Q: The target is an S-protein homolog from Linum trigynum, with this sequence: MDIVATTIWMIVATIVTGPSSLVQKVEGAIMNPTRVTVINMLTAKSDLMIHCKSKNDDLGEHVQPYQQSFAWNFRPNFWQTTLFFCSFAWQGSGDSHSFDIYVQRRDQSRCVDCRWAITENGPCLYTWRSSDYDVCYPFKN

The starting design is a 64-residue minibinder: NKTTKERIKEFEQLVEELIKSGRLKEAEEIISEQGKEVEGNEEADEAIKKIIEKLKKIKKKQEQ

Predicted structure:
């Protein structure tokens, strides 16, 4: 048993038995790590260059072959302002294309395992309802 | 969705409850972790500064 994990559960249990539901909500959010996965689903099967950043982190440039993915884990912040933004490029794309891949106020209620398929027409989010990448957005540019 | 000012109040309350429960190390960890995420917001930076000063006083008293 992990001592750190046990300590976290004891904190949550103590807070839950207290009068403040606010602290319970905050502790729950802090304890729910989020994963974002970006999958190259370009129909031309080109390599996809992915570069994602947040306010405090630069995740570096990654080149993913067709059907390969880049993923990372993070905890959405207390202020509900966590933002990861990405640029995407492939052979023939011209300039890179941008998308805010994680926007906490948009996404925290819909996924903790947020899976995106990148096509030439934009990113599409996986939904359990359809078992498919069916919530699609245009690139910002 | 809540304003930054409302979240600052909630953050202060969370830290106060941790301190009252004797969970000073946990309070320090959340202050450090979340302070980085709001750095540059004047209102939040000031609130965090005041919380840190309060925690230092409590730790000093407990070391007596």
């Amino acid at each position: 048993m992990d001592i750190v994990a046990t300590t976290i559960w004891m904190i949550v249990a103590t807070i839950v038995t207290g009068p403040s539901s606010l602290v319970q909500k905050v502790e729950g959010a802090i304890m729910n790590p989020t994963r974002v996965t970006v999958i190259n689903m370009l129909t031309a099967k080109s390599d996809l260059m992915i570069h994602c950043k947040s306010k405090n982190d630069d995740l570096g440039e990654h080149v993913q072959p067709y059907q390969q993915s880049f993923a990372w884990n993070f905890r959405p912040n207390f202020w509900q302002t966590t933002l990861f933004f990405c640029s995407f490029a492939w052979q023939g794309s011209g300039d890179s294309h941008s998308f805010d891949i994680y926007v906490q106020r948009r996404d925290q209620s819909r996924c903790v395992d947020c899976r995106w398929a990148i096509t030439e027409n934009g990113p599409c989010l996986y939904t359990w309802r359809s078992s498919d990448y069916d919530v699609c957005y245009p690139f910002k540019n | 969705n809540k304003t930054t000012k409302e979240r600052i109040k909630e953050f202060e309350q969370l830290v106060e409850e941790l301190i009252k429960s004797g969970r000073l190390k946990e309070a320090e960890e959340i202050i450090s972790e979340q302070g980085k995420e709001v750095e540059g917001n004047e209102e939040a930076d000031e609130a965090i500064k005041k919380i840190i000063e309060k925690l230092k006083k409590i730790k000093k008293k407990q070391e007596q």

How does it sit on the target?

A: Every structure and outcome here is a computed prediction, and none is a measurement. The binder has three helices and meets the target mainly with the first two. Its Arg7, Phe11 and Gln34 gather around Phe78 and Trp79, an aromatic pair in a target loop, and its Val38 also rests on Trp79. Arg7 and Gln34 both hydrogen-bond to the Phe78 backbone. Farther out, the binder's N-terminus meets target Arg105, and its Leu14 touches target Val26.

Q: What does the first trial, Ala47Leu in the binder, do?

A: Predicted binding is improved, and this becomes the baseline, the best design so far, on which further swaps are made. Position 47 lies in the third helix, where neither side chain keeps contact with the target. Elsewhere, binder Lys2 gains a backbone hydrogen bond to target Gln80, while binder Leu14 leaves target Val26. Leucine may fill space between the binder's helices, but the contacts don't establish a cause.

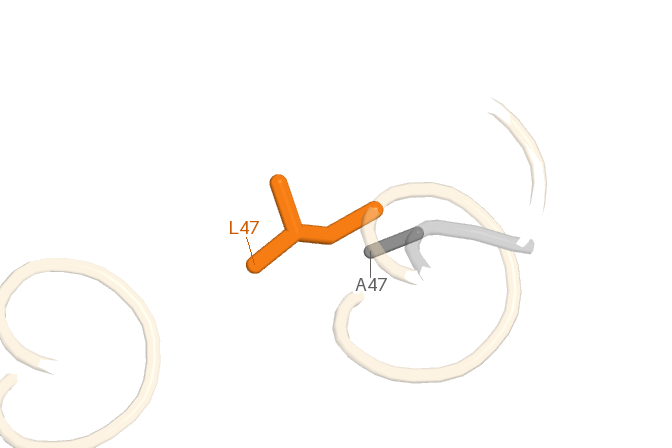
Ala47Leu, with the old side chain gray and the new one orange; target residues, blue in close-ups, are too distant to appear here. In every panel, a dashed line is a polar contact in that particular model; the text goes by what most predictions agree on, which may be fewer bonds.

Q: How does Gln13Glu compare?

A: Predicted binding is essentially unchanged, so the baseline stays. Neither residue at this first-helix position holds on to the target, which may be why the added negative charge matters little. Binder Leu14 regains target Val26 without evident benefit.

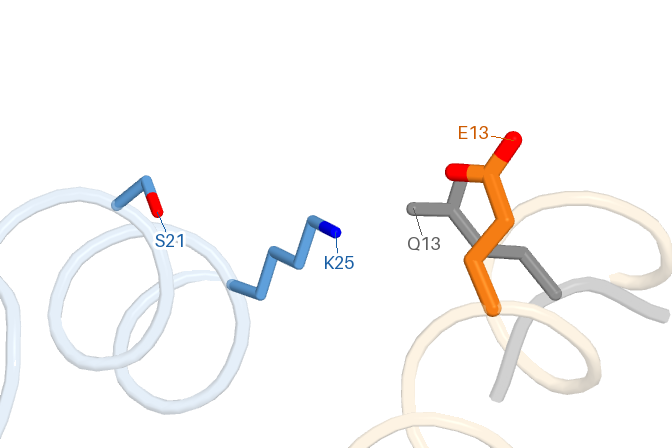
Gln13Glu, shown with target Ser21 and Lys25.

Q: What about Arg7Ala together with Lys36Asn?

A: The pair is far inferior by the score and is dropped. In the baseline, binder Arg7 lies against target Phe78, Trp79 and Gln80, whereas binder Lys36 only grazes target Lys55 and Asn56. The variant cannot be placed reliably. Alanine offers neither arginine's reach nor its side-chain hydrogen bond, a plausible cause, though the two swaps aren't separated.

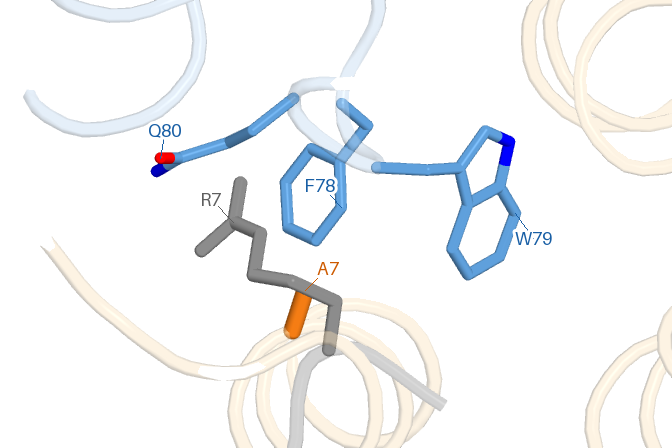
Arg7Ala beside target Phe78, Trp79 and Gln80.

Q: And Arg7Leu with Arg23Tyr?

A: These swaps are expected to enhance affinity, and both enter the baseline. Binder Leu7 gives up arginine's hydrogen bond but still nestles against target Phe78, Trp79 and Gln80. In the loop after the binder's first helix, Arg23 hardly reaches target Leu22, while Tyr23 covers it along with target Thr14 and Ile15. The binder's Leu14, Glu26 and Ile30 also pick up target Val26, Thr14 and Ile8, respectively, although its Lys2 loses the bond to Gln80. Both target patches are largely nonpolar and probably suit uncharged partners, but neither swap can be credited alone.

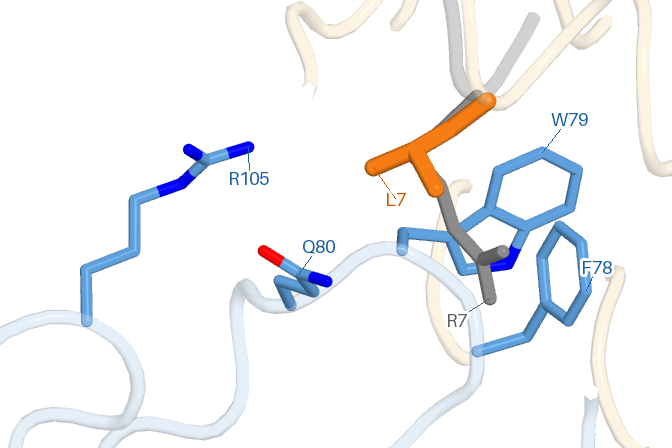
Arg7Leu among target Phe78, Trp79, Gln80 and Arg105.

Q: What comes of Leu7His and Glu10Met?

A: Predicted binding is sharply reduced, and neither is kept. Binder His7 retains only target Gln80, losing the aromatic pair, while binder Met10 settles on target Phe78, which the glutamate merely brushes. The whole binder shifts, taking its Leu14 off target Lys25 and Val26 and breaking its Lys2 bond to target Arg105. A polar ring may be a poor substitute for leucine, even with methionine covering Phe78.

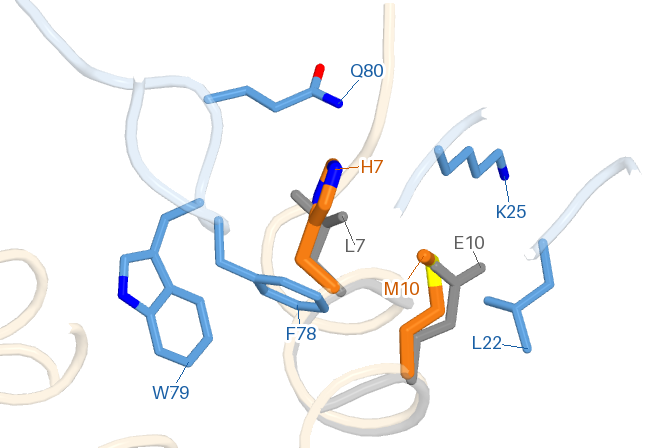
Leu7His and Glu10Met near target Phe78, Trp79 and Gln80, with the old binder laid onto the new pose.

Q: How do Lys2Gln and Lys36Leu fare?

A: They are far inferior by the score, so the baseline stands. Binder Lys2 bonds to target Arg105 through its backbone, which glutamine could in principle also do, and binder Lys36 has only a glancing contact. The variant has no dependable placement, and the old contacts don't explain so large a loss.

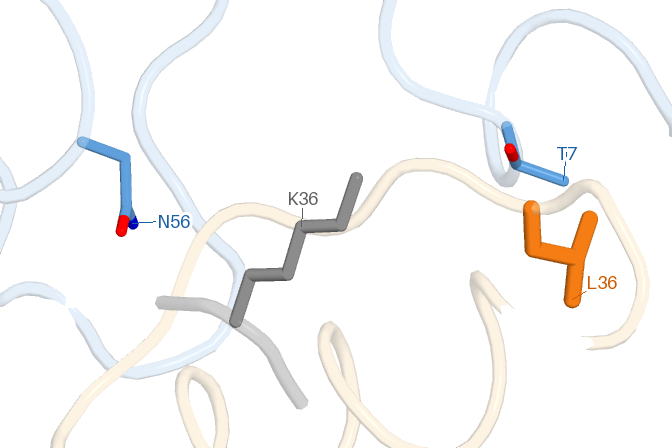
Lys36Leu near target Thr7 and Asn56, with the variant laid onto the earlier pose.

Q: What happens with Glu29His and Ile30Gln?

A: A large drop in affinity is expected, and both are set aside. In the binder's second helix, Ile30 sits against target Thr7, Ile8 and Ile11, while Glu29 skims the edge of that patch. No convincing complex emerges after the swaps. Putting a polar amide against two isoleucines is the likelier problem, though the histidine may contribute.

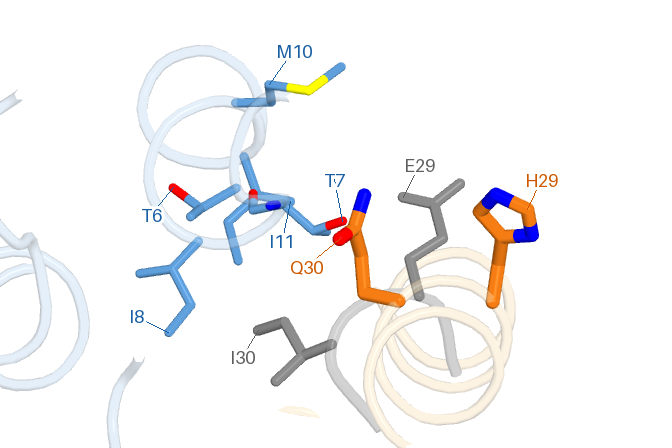
Ile30Gln and Glu29His overlaid on the earlier pose, with target Thr7, Ile8 and Ile11.

Q: And if Glu29Asn is paired with Gln34Val?

A: Predicted binding is again greatly reduced, leaving the baseline as it is. Binder Gln34 touches target Ile8, Phe78 and Trp79, bonding to the Phe78 backbone through its side chain and to Trp79 through its own backbone. The variant's position is uncertain. Valine cannot make the side-chain bond and is less suited to a helix, which may explain the result, but Glu29Asn could share the blame.

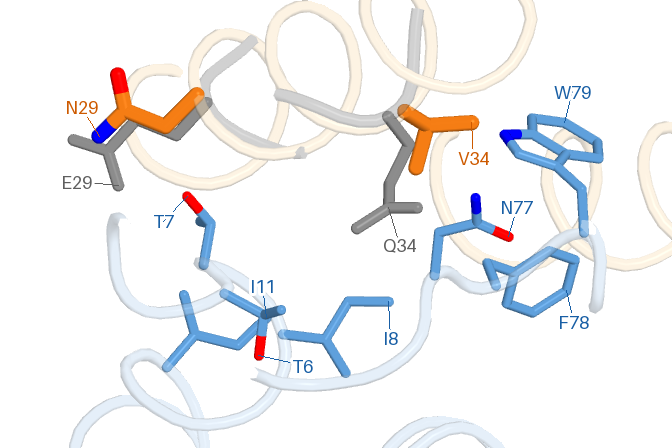
Gln34Val and Glu29Asn overlaid on the earlier pose, with target Ile8, Ile11, Phe78 and Trp79.

Q: What does the trial of Ile8Met and Glu10Leu show?

A: It is inferior by the score and isn't carried forward. Binder position 8 scarcely meets target Trp79 with either residue. Binder Leu10 engages target Val26 and Phe78, but the pose moves: binder Leu14 trades target Lys25 and Val26 for target Ile8, and binder Lys2 lets go of target Arg105. Both trials with a hydrophobic residue at position 10 shift the binder, so such a residue may encourage a different seating.

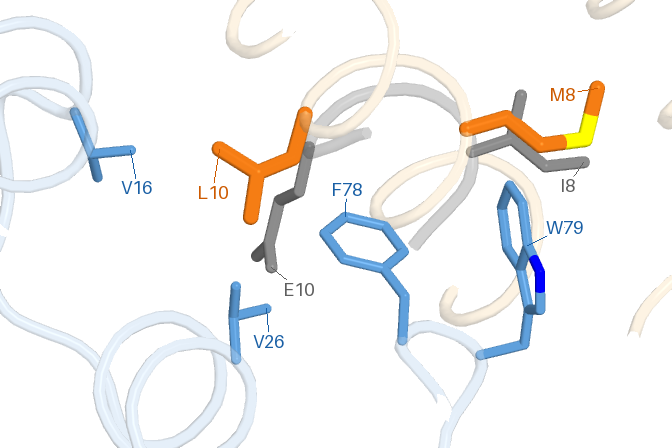
Glu10Leu and Ile8Met near target Val26, Phe78 and Trp79, with the old binder laid onto the new pose.

Q: How about Lys36Arg with Glu39Pro?

A: They are expected to reduce affinity, and the baseline holds. Unlike the loosely engaged lysine, binder Arg36 makes hydrogen bonds with target Arg75, Thr82 and Leu83 and leans on target Phe84. In the following binder loop, Pro39 loses the backbone bond that Glu39 makes to target Lys55. Proline's rigid backbone may be costly there; in any case, new contacts don't guarantee a gain.

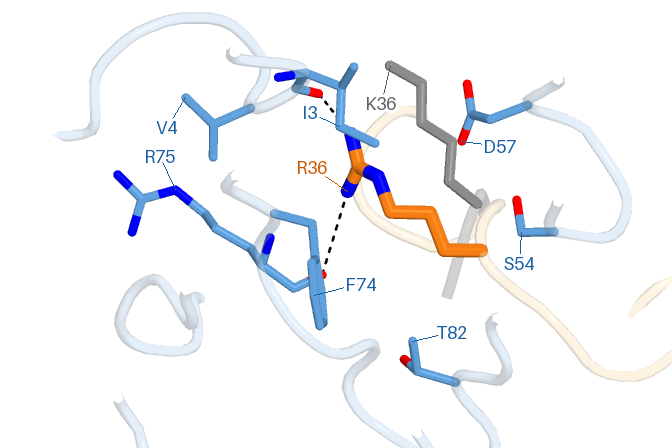
Lys36Arg near target Phe74, Arg75 and Thr82, with the old binder laid onto the new pose.

Q: What is the effect of Thr3Ser and Glu37Phe?

A: The design is superior by the score and becomes the baseline. Binder position 3 remains at the fringe of target Arg105, and binder Phe37, in the second helix, rests on target Asn77 as the glutamate does. Binder Lys2 recovers its bond to target Gln80, while binder Gln34 loses its packing against target Trp79 and binder Glu39 its bond to target Lys55. A flat ring may cover the asparagine better than a carboxylate, but the swaps' separate effects are unknown.

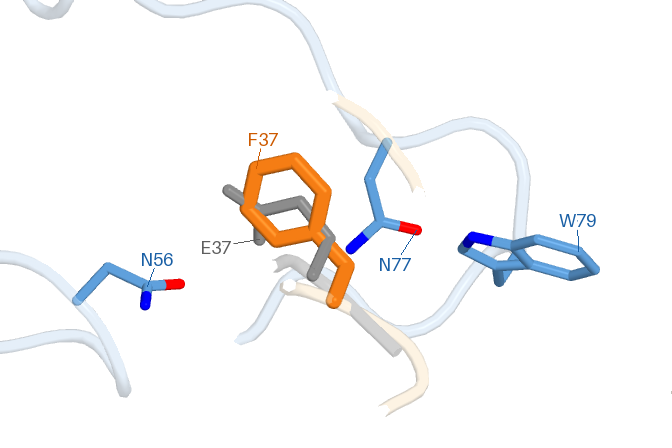
Glu37Phe with target Asn56, Asn77 and Trp79.

Q: Where do Val38Thr and Ala44Leu lead?

A: To greatly reduced predicted binding, so neither stays. Binder Val38 touches target Trp79, while binder Ala44, in the third helix, has no lasting target contact. The variant finds no reliable seat. One swap adds a hydroxyl beside the tryptophan and the other adds bulk, and this trial cannot tell their effects apart.

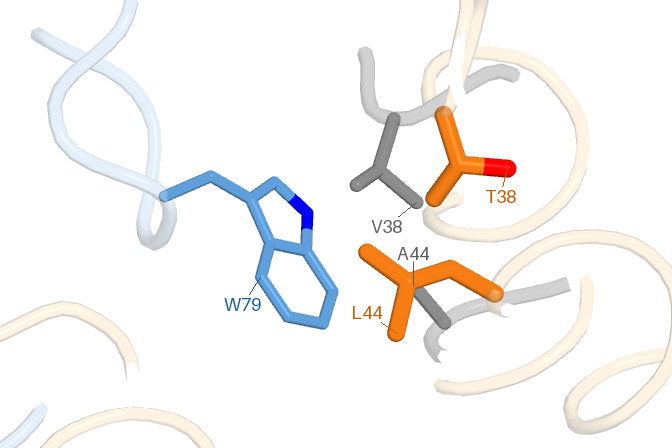
Val38Thr and Ala44Leu overlaid on the earlier pose, with target Trp79.

Q: What does Ala44Leu do alone?

A: It too is far inferior by the score and is discarded. Again no trustworthy pose appears, although the alanine has no steady target contact to lose. Leucine may crowd the binder's helices and disturb its binding face. Since this swap suffices for a large loss, the previous trial says little about Val38Thr.

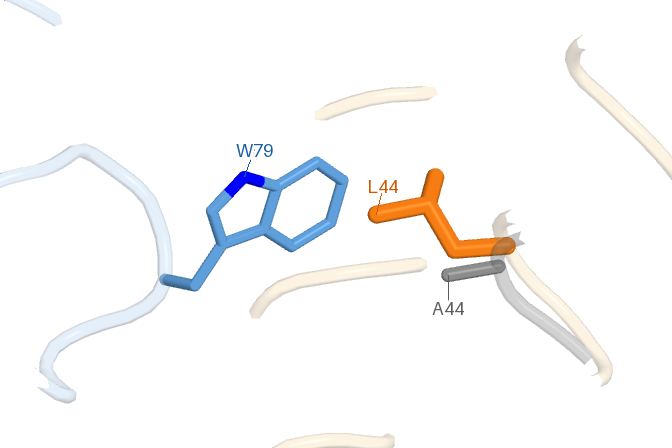
Ala44Leu overlaid on the earlier pose, with target Trp79.

Q: What about Leu14Val plus Glu33Ala?

A: Affinity is expected to fall steeply, and the baseline is retained. Binder Leu14 reaches target Lys25 and Val26, while binder Glu33 lies along target Thr6 and Thr7 and hydrogen-bonds to the Thr7 backbone. With both shortened, the binder cannot be positioned with confidence. The pair plausibly removes a support from each contacting helix.

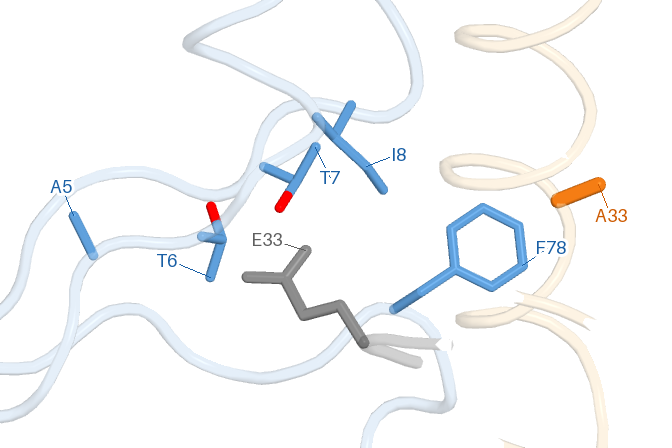
Glu33Ala overlaid on the earlier pose, with target Thr6, Thr7 and Ile8.

Q: How does the binder respond to Ser21Leu?

A: Predicted binding is reduced, so serine stays. At the end of the first helix, it lightly brushes target Pro19 and Leu22, and leucine makes firmer contact with Leu22. However, binder Glu17 exchanges its hydrogen bond to the target's own Ser21 for a salt bridge with target Lys25, and binder Lys2 and Glu33 lose target Gln80 and Thr6, respectively. The added bulk seems to cost more elsewhere than it gains locally.

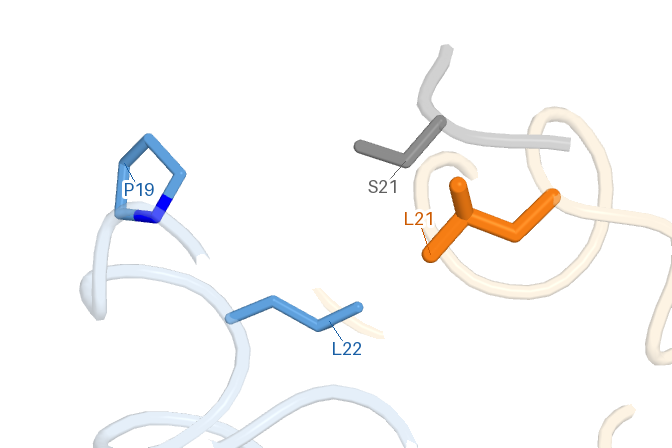
Ser21Leu beside target Pro19 and Leu22.

Q: And Glu17Asp with Ser21Phe?

A: That combination is far inferior by the score and is not adopted. Binder Glu17 stretches across target Leu22 and Lys25 and bonds to target Ser21, whereas the variant has no well-defined pose. Aspartate may be too short for that role, and phenylalanine may be too bulky at binder position 21, in keeping with the leucine result.

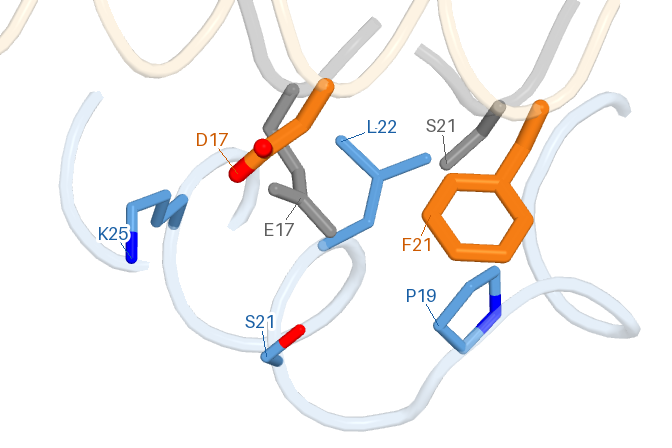
Glu17Asp and Ser21Phe overlaid on the earlier pose, with target Pro19, Ser21, Leu22 and Lys25.

Q: What follows from Tyr23Lys and Val38Leu?

A: They are expected to reduce affinity greatly, and both are left out. Binder Lys23 only grazes target Gly18, abandoning the tyrosine's place on target Thr14, Ile15 and Leu22. Binder Leu38 still meets target Trp79, but the binder's N-terminus loses hydrogen bonds to target Gln80, Arg105 and Gln108. Like arginine, lysine at position 23 appears ill suited to this nonpolar patch, though Leu38 may also play a part.

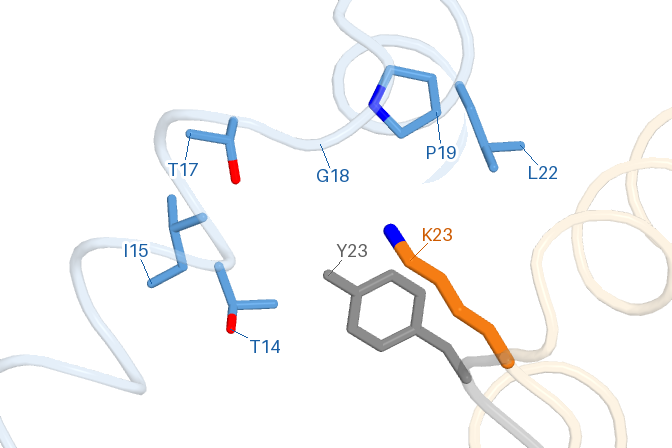
Tyr23Lys with target Thr14, Ile15, Gly18 and Leu22.

Q: What does Leu7Phe do?

A: Predicted binding is heavily reduced, and leucine remains. Binder Phe7 keeps target Trp79 and Gln80 but loses target Phe78, which binder Glu10 now touches. Binder Asn1 also loses its hold on target Arg105 and Gln108. As a lone swap, this suggests that hydrophobicity is not enough here: a rigid ring seems to fit the loop less well than a branched aliphatic chain.

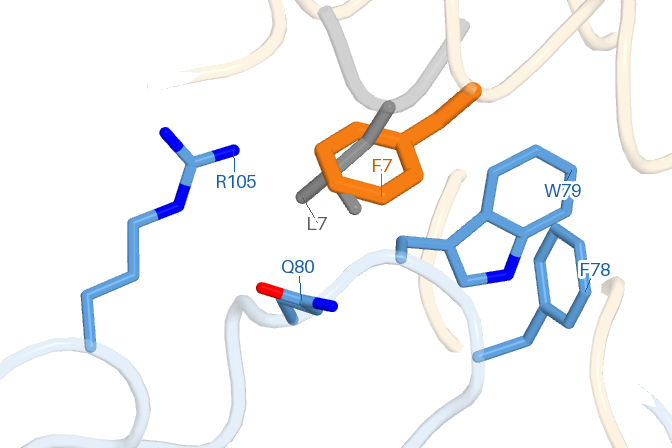
Leu7Phe among target Phe78, Trp79, Gln80 and Arg105.

Q: And Ile52Lys?

A: It is inferior by the score, so isoleucine is kept. Neither residue at this third-helix position stays in touch with the target, yet binder Lys2 and Glu17 lose their bonds to target Gln80 and Ser21, and binder Leu18 comes off target Ile11. The charge may unsettle the packing that aligns the binder's helices.

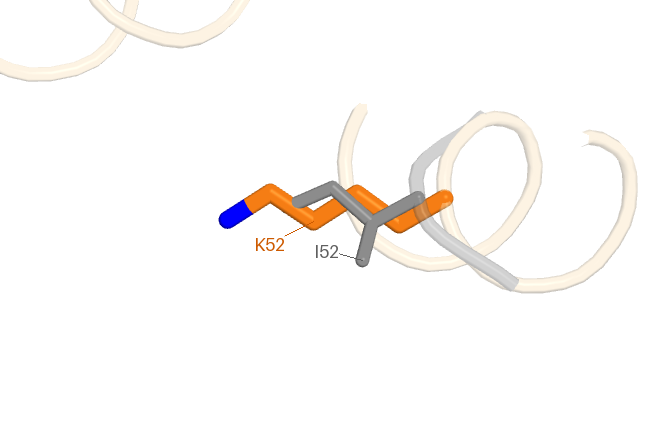
Ile52Lys, with no target residue near enough to be drawn.

Q: Which design is best overall?

A: The one carrying Thr3Ser, Arg7Leu, Arg23Tyr, Glu37Phe and Ala47Leu. It is far superior to the start by the score, and its interface is predicted with confidence. Its sequence is: NKSTKELIKEFEQLVEELIKSGYLKEAEEIISEQGKFVEGNEEADELIKKIIEKLKKIKKKQEQ

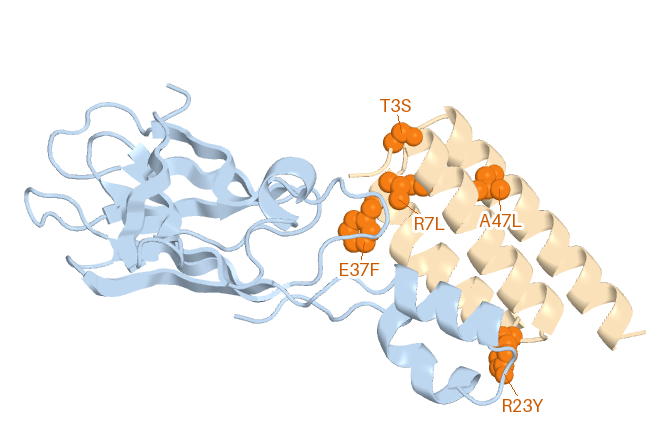
The final complex, with the target pale blue, the binder pale orange and side chains that differ from the start as orange spheres.

Q: So what does this target want from a binder?

A: The predictions favor a close, mostly nonpolar fit around target Phe78 and Trp79. The binder supplies it with Leu7, Phe11 and Val38, while its Gln34 hydrogen-bonds to that loop and its Phe37 covers target Asn77.

Along the target's N-terminal helices, they favor aliphatic side chains at binder positions 14, 18 and 30, and tyrosine over a positive charge at 23. Glutamates at binder positions 17 and 33 have the length to pack while hydrogen-bonding to target Ser21 and Thr7. The binder's first two residues add bonds to target Gln80, Arg105 and Gln108. Away from the interface, single swaps favor binder Leu47, Ala44 and Ile52.

The predictions argue most directly against binder Phe7, Leu21, Leu44 and Lys52. Paired swaps add more tentative warnings against alanine or histidine at binder position 7, hydrophobic residues at 10, a polar one at 30, proline at 39, and shorter side chains at 14, 17, 33 or 34.